Interviewer: A lone tryptophan sits in a helix near the end of this target, a DUF4258 domain-containing protein from Thermococcaceae.

The target is: MLLTRHARERLIKRLAKRRSSERVYRALWDFLDRSKKLMINDEVVIFTDGRKSLVCVKLPCERLPLEEIRTRVRGISEPYECVFPDGKLGKTTVPSKFLEMIPDGIYCFYLNREKRSLYVGSESPLLAVTLRPAKRWERDS

The starting nanobody is: QLQLVESGGGLVQAGGSMRLSCAASRNIEYFLMGWHRQAPGKQRELVAKIVYDYPYYADSVKGRFTISRDNTKNTVYLQMNSLKVEDTAVYYCAALDLTDYETYWGQGTQVTVSS

Modelled complex:
Amino acid sequence: MLLTRHARERLIKRLAKRRSSERVYRALWDFLDRSKKLMINDEVVIFTDGRKSLVCVKLPCERLPLEEIRTRVRGISEPYECVFPDGKLGKTTVPSKFLEMIPDGIYCFYLNREKRSLYVGSESPLLAVTLRPAKRWERDS
Amino acid sequence: QLQLVESGGGLVQAGGSMRLSCAASRNIEYFLMGWHRQAPGKQRELVAKIVYDYPYYADSVKGRFTISRDNTKNTVYLQMNSLKVEDTAVYYCAALDLTDYETYWGQGTQVTVSS
């Protein structure tokens, strides 16, 4: 799951209480693990624990062989926020090194060079847009 | 409850550039904004979409088109470079409200690419 700046700040404020990426993503995983998933439409997915709801947008993936993904990330030398198939998250200046530890196959790939974000996974990436109080109908679903 | 008005379409030669604008009647911060197009006799297709600063492009336009947004002007743009005759279509602005999940469409603007 990728995070907007807005969603990250909401996660820090409401859940993690800490600004470090590890603490933010740990709080995110704990929230997702206790939440139910609501498929709103082809674009919008909501995760809710009945108290809070994380609003996510589905990002389309480019499905590529891992070898091609390695080529696309070659030469990255600045920090990227990365999501890998094993669920690992973090900043790295060498995403190609982490791709060496992944089994060969076809993965969903998303790269945003302006935001320095990389996603490699088995399913289409979700982008968390905001964390807000749960609406009544979300709680009762 | 959201009005979308496209502008900037017209006639352009192949290899040329054009910029489309979509003016929204209110703040678009919590909207998934997009551009779709429909050529005569074809189905409407996604061209690009953006939520915050996260863009997506159809394969046919990747590297040639750039979607952007300016929330202070309630406006979404589509910069189209290296235009091809097959880019000829009516271009529609679309908005998905991330709070109530309603979809809104503009009236469309014609883009014609001549050889």

How do they meet?

Designer: Numbering each chain sequentially, without an antibody scheme, that tryptophan is target W137. The binder's CDR3 lies against it, while CDR2 reaches the target's N-terminal region. Every structure and effect here is a computational prediction about the interface, with nothing measured.

Interviewer: Is L32H/Y52W bad news for predicted binding?

Designer: Yes, it's bad news. In CDR1, L32 rests against target V57, and in CDR2, Y52 meets target T4, H6 and V129. The variant has no reliable placement. A more polar histidine or a bulkier tryptophan might disrupt the fit, but their effects can't be separated.

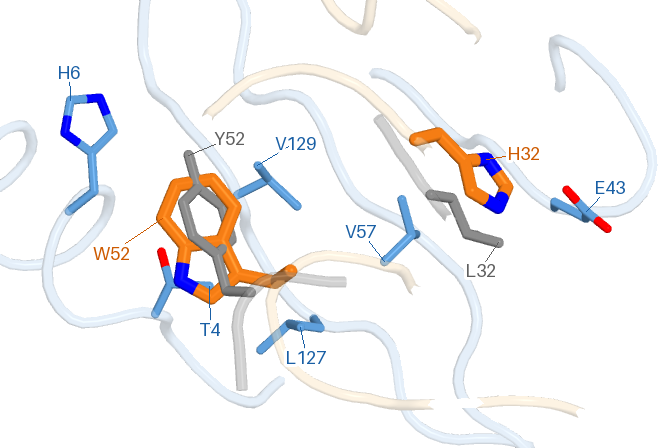
L32H/Y52W near target T4, H6, V57 and V129, with old side chains gray, new ones orange and target residues blue. The close-ups each come from a single predicted structure, whose polar contacts are dashed; the text follows the consensus of the predictions, so the two can differ.

Interviewer: Does Y54R make this a weaker binder?

Designer: Yes, it's predicted to be weaker. Y54 in CDR2 hydrogen-bonds to the target's L3 backbone and lies against its T4, K115 and L127. With arginine, the binding mode is uncertain. A flexible, charged chain probably substitutes poorly for the ring.

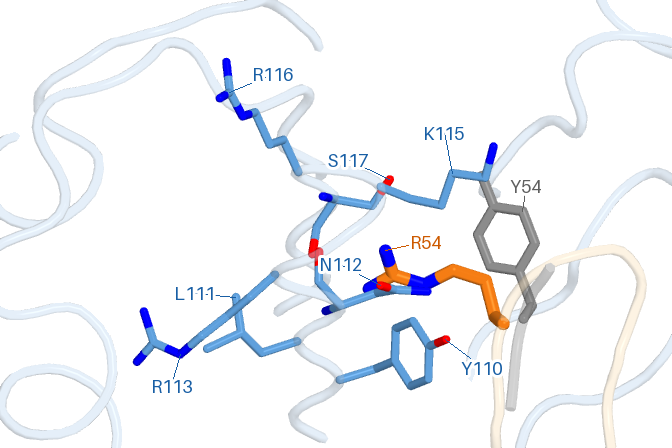
Y54R, laid onto the earlier design's pose, near target Y110, N112 and K115.

Interviewer: Consider D53G. Does it raise, lower or preserve binding?

Designer: It lowers predicted binding. D53 in CDR2 forms a salt bridge with target K115. Glycine removes the charge and may loosen the loop, and either could explain why no dependable arrangement emerges.

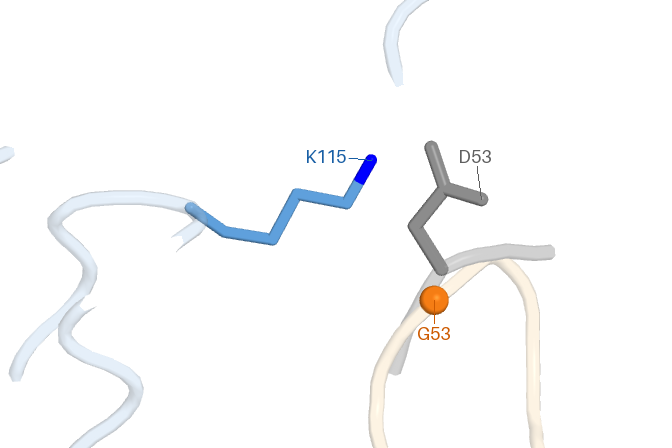
D53G beside target K115.

Interviewer: Is the Y30L variant stronger than the starting design?

Designer: Yes, it's predicted to be stronger, and becomes the best design so far. Y30 in CDR1 only grazes target H6, and leucine makes no consistent contact, so the contacts don't explain the gain.

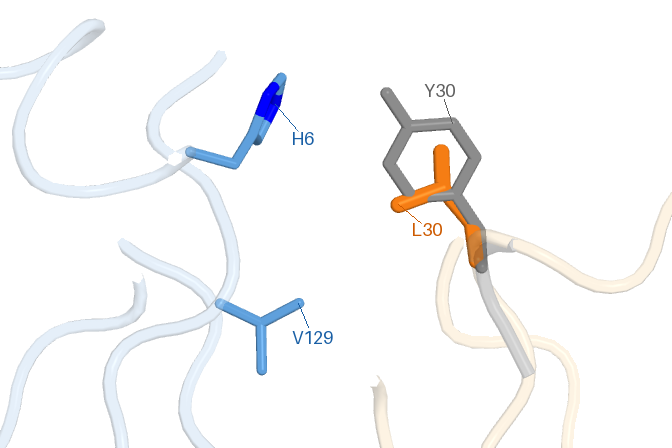
Y30L near target H6 and V129.

Interviewer: Is Y54R/D100P tolerated without loss of affinity?

Designer: No, much of the predicted affinity is lost. The binder gives up the ring that meets target T4, K115 and L127, plus a CDR3 aspartate that brushes target K135, and can't be placed reliably. Y54R is already unfavorable alone, and proline may add backbone strain.

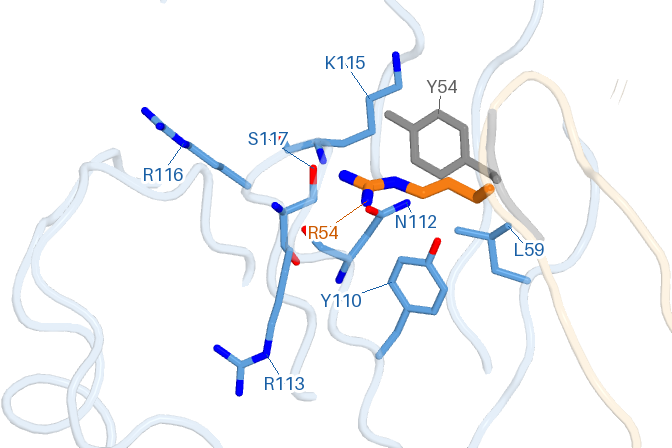
Y54R, with the variant laid onto the earlier design's pose, near target L59, Y110 and K115.

Interviewer: Briefly, how does L32G/Y101R change binding?

Designer: It erodes modelled binding severely. Binder L32 touches target E43 and V57. Y101 in CDR3 nestles among target I40, V44, I46 and W137 and hydrogen-bonds to target R132. The variant finds no convincing position. Stripping the leucine and putting charge in a hydrophobic patch are both plausible causes.

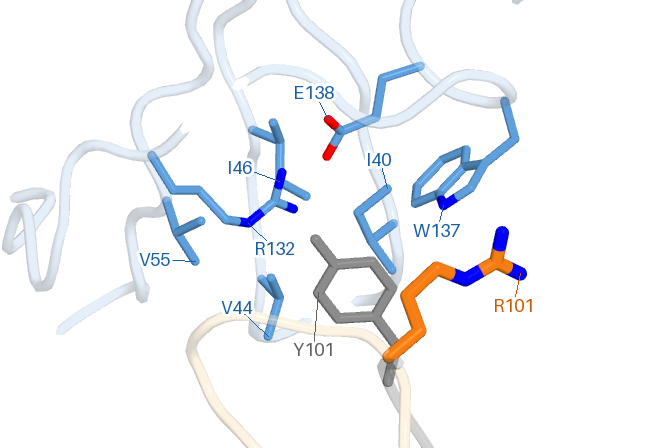
Y101R among target I40, V44, I46, R132 and W137.

Interviewer: May I ask whether Y52F/Y101F is bad news?

Designer: No, it's good news for predicted binding, and both edits stay. Each ring keeps its neighbors: target T4, H6 and V129 for binder F52, and the patch around target W137 for binder F101. The hydrogen bond to target R132 goes, as does binder V51's close contact with target V129. The hydroxyls seem dispensable, though neither edit can take the credit alone.

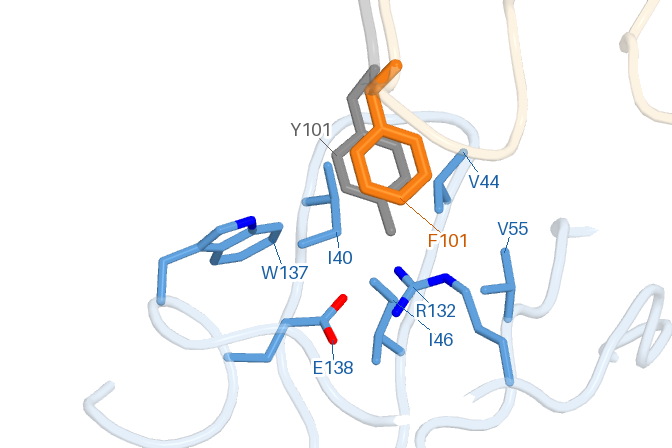
Y101F among target I40, V44, I46, R132 and W137.

Interviewer: Does T99N weaken the binder?

Designer: No, it's computed to strengthen it, and is carried forward. This CDR3 position keeps its backbone hydrogen bond to target K135, and asparagine adds a side-chain bond to the same residue. The amide probably reaches where threonine's hydroxyl can't.

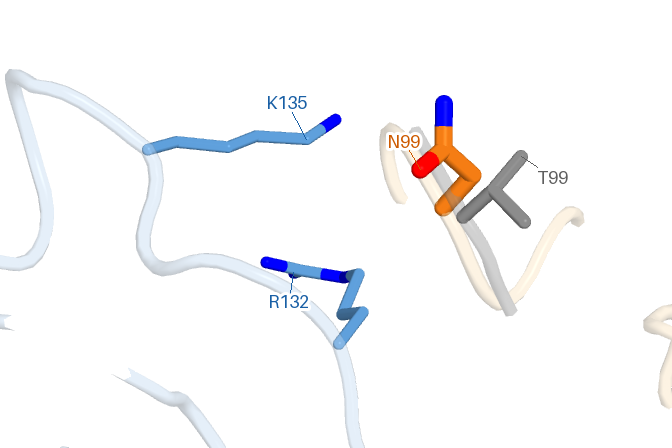
T99N near target R132 and K135.

Interviewer: Take Y54V. Does binding rise, fall or hold?

Designer: It falls sharply in the prediction. Valine meets target L59 and Y110 instead of the tyrosine's partners, L3, T4, K115 and L127. Binder L30 gains target H6, binder L96 loses target E43, and binder N99 trades its side-chain bond to target K135 for one to R132. Without the ring, the interface appears to shift.

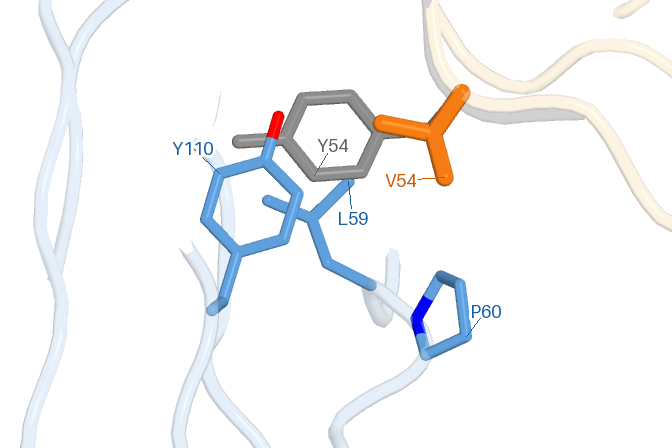
Y54V, with the old binder laid onto the new pose, near target L59, P60 and Y110.

Interviewer: Is the L96R variant stronger than the best design so far?

Designer: No, it's predicted to be weaker. L96 in CDR3 leans against target E43, whereas arginine forms salt bridges with target D42 and E43. Those may not repay the cost of pulling water off the charges and immobilizing a long side chain.

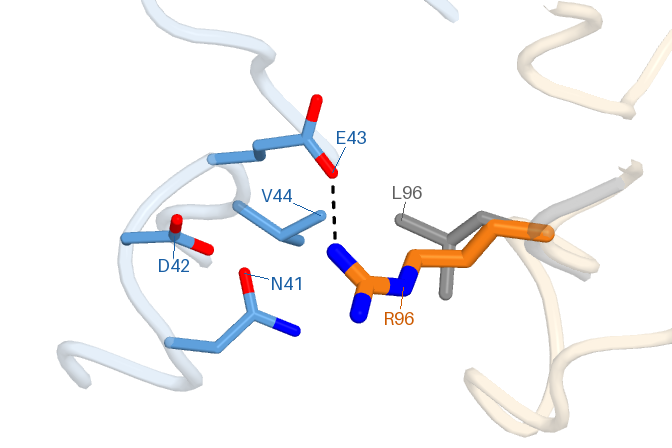
L96R near target D42 and E43.

Interviewer: Does affinity survive L30N/V51T?

Designer: No, computed affinity drops steeply. Binder L30 by now touches target T130, while asparagine has no stable partner. In CDR2, T51 sits closer to target L127 and V129 than valine does, but binder L32 and L96 lose target E43, and binder L98 loses target V57. These more polar residues may together unsettle the surrounding packing.

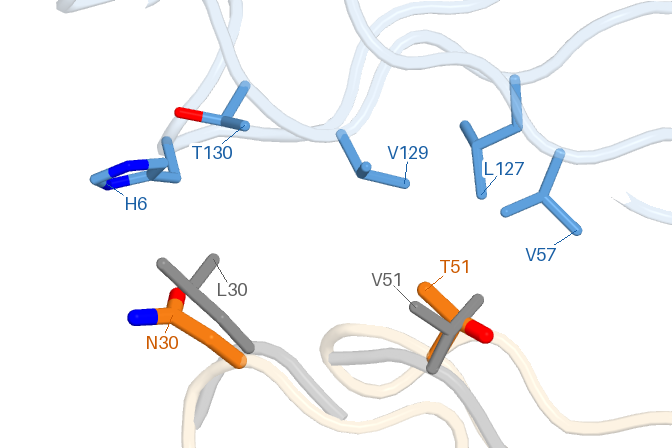
L30N/V51T near target V57, L127, V129 and T130.

Interviewer: What does D100P do alone?

Designer: It greatly erodes predicted binding. The aspartate only skims target K135, yet proline leaves the complex poorly defined. I infer that CDR3 needs the charge or a backbone shape that proline disallows.

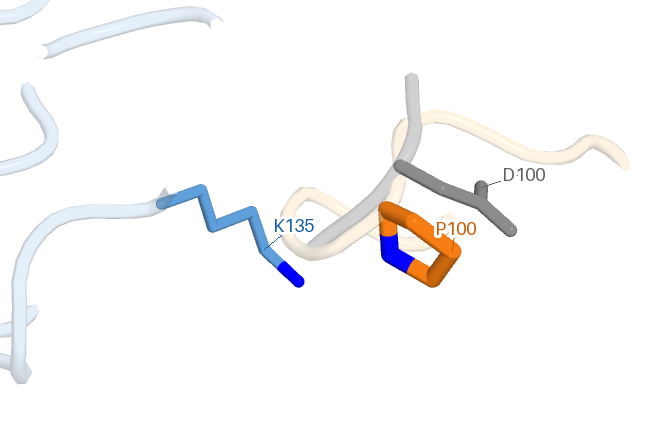
D100P beside target K135.

Interviewer: Is L32F bad news for binding?

Designer: Yes, very bad news in the prediction. Binder L32 rests against target E43, and with phenylalanine there is no trustworthy placement. The ring may be too bulky. Variants carrying histidine or glycine here also lose, consistent with a leucine-sized space, though both include another edit.

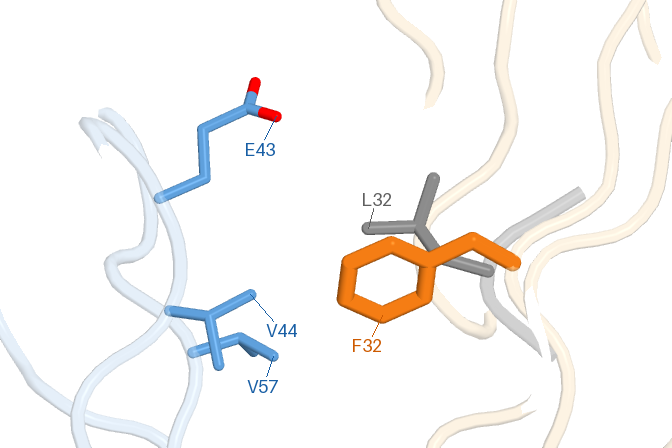
L32F near target E43, V44 and V57.

Interviewer: Does L96K make the binder weaker?

Designer: Yes, far weaker as modelled. Lysine replaces leucine's packing against target E43 with a salt bridge, and binder N99 loses its backbone bond to target K135. As with arginine, pairing charges seems a poor exchange for leucine's fit.

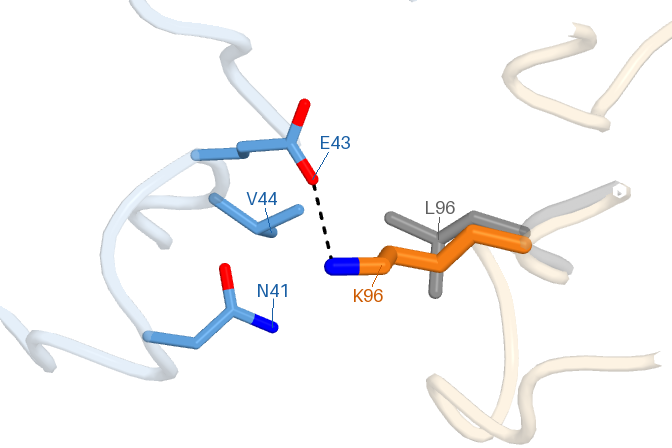
L96K near target N41, E43 and V44.

Interviewer: Consider L30N/N99Y. Does it raise, lower or preserve binding?

Designer: It lowers expected binding greatly. Binder position 30 loses target T130. Binder Y99 keeps the backbone bond to target K135 and lies against it, but lacks the side-chain bond. Binder K49 gains a bond to the target's K58 backbone and binder Y56 reaches target L59 and Y110, while binder L32 and L98 lose target E43 and V57, respectively. Either edit could be responsible.

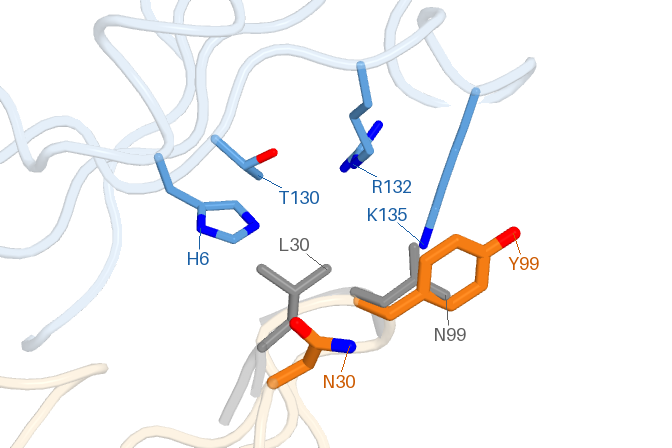
L30N/N99Y near target H6, T130, R132 and K135.

Interviewer: Is the F52E/Y54F variant stronger than the best design so far?

Designer: Yes, it's predicted to be stronger, and both edits are kept. Where binder F52 touches target T4, H6 and V129, E52 lies along target T4 and R5 and hydrogen-bonds to the backbone of R5 and H6. These sit at the start of a helix, where free backbone NH groups typically welcome a carboxylate.

Binder F54 gives up the hydrogen bond to target L3, but adds packing with target L2, L3 and Y110. The backbones of binder D53 and P55 gain bonds to target N112 and Y110, respectively, and binder L30 meets target H6. CDR2 seems better seated, with the credit belonging to the pair.

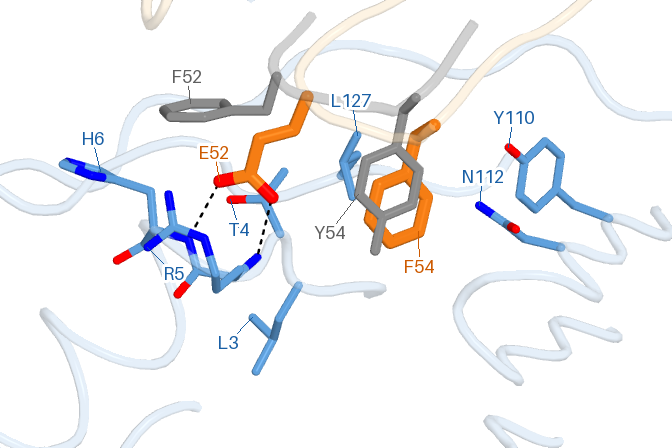
F52E/Y54F near target L3, T4, R5, H6 and Y110.

Interviewer: Is N99P tolerated without loss of affinity?

Designer: No, the predicted loss is large. Proline retains the backbone bond to target K135, but the side-chain bond disappears. Binder D100 gains a salt bridge with that lysine, and binder L32 loses target E43. Asparagine's amide again seems valuable, and proline may also distort the loop.

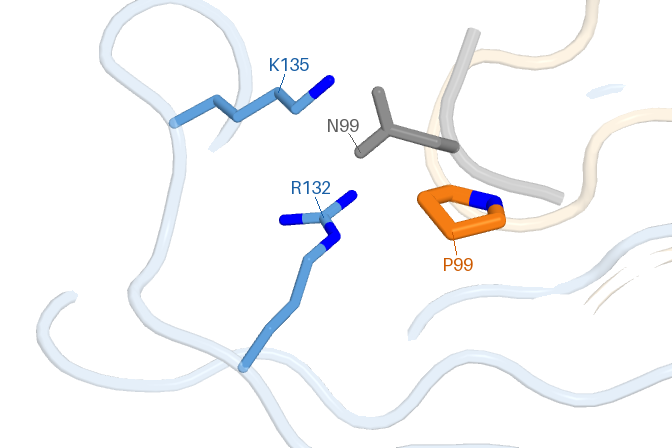
N99P near target R132 and K135.

Interviewer: Which design comes out best overall?

Designer: The one carrying Y30L/Y52E/Y54F/T99N/Y101F. It's predicted to bind far better than the start, with a confidently modelled interface.

Its sequence is: QLQLVESGGGLVQAGGSMRLSCAASRNIELFLMGWHRQAPGKQRELVAKIVEDFPYYADSVKGRFTISRDNTKNTVYLQMNSLKVEDTAVYYCAALDLNDFETYWGQGTQVTVSS

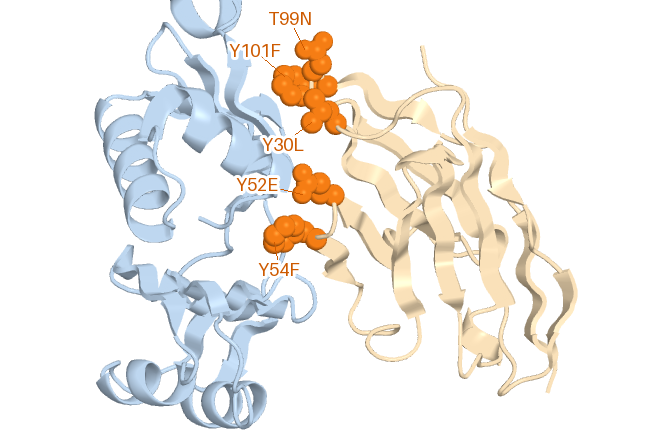
The whole final complex, with the target pale blue, the binder pale orange and side chains that differ from the start as orange spheres.

Interviewer: What does this target want from a binder?

Designer: The predictions favor aromatic anchors in both CDR2 and CDR3: binder F54 among target L2, L3, Y110 and L127, and binder F101 against target I40, V44, I46 and W137. Around them, they favor well-placed polar groups: binder E52 at the target's R5 and H6 backbone, binder D53 beside target K115, and binder N99 bonded to target K135. Leucine is preferred at binder positions 30, 32 and 96.

They disfavor arginine or valine at binder position 54, glycine at 53, phenylalanine at 32, and proline at 99 or 100. They also argue against positive charge at binder position 96, even though it forms a salt bridge with the target.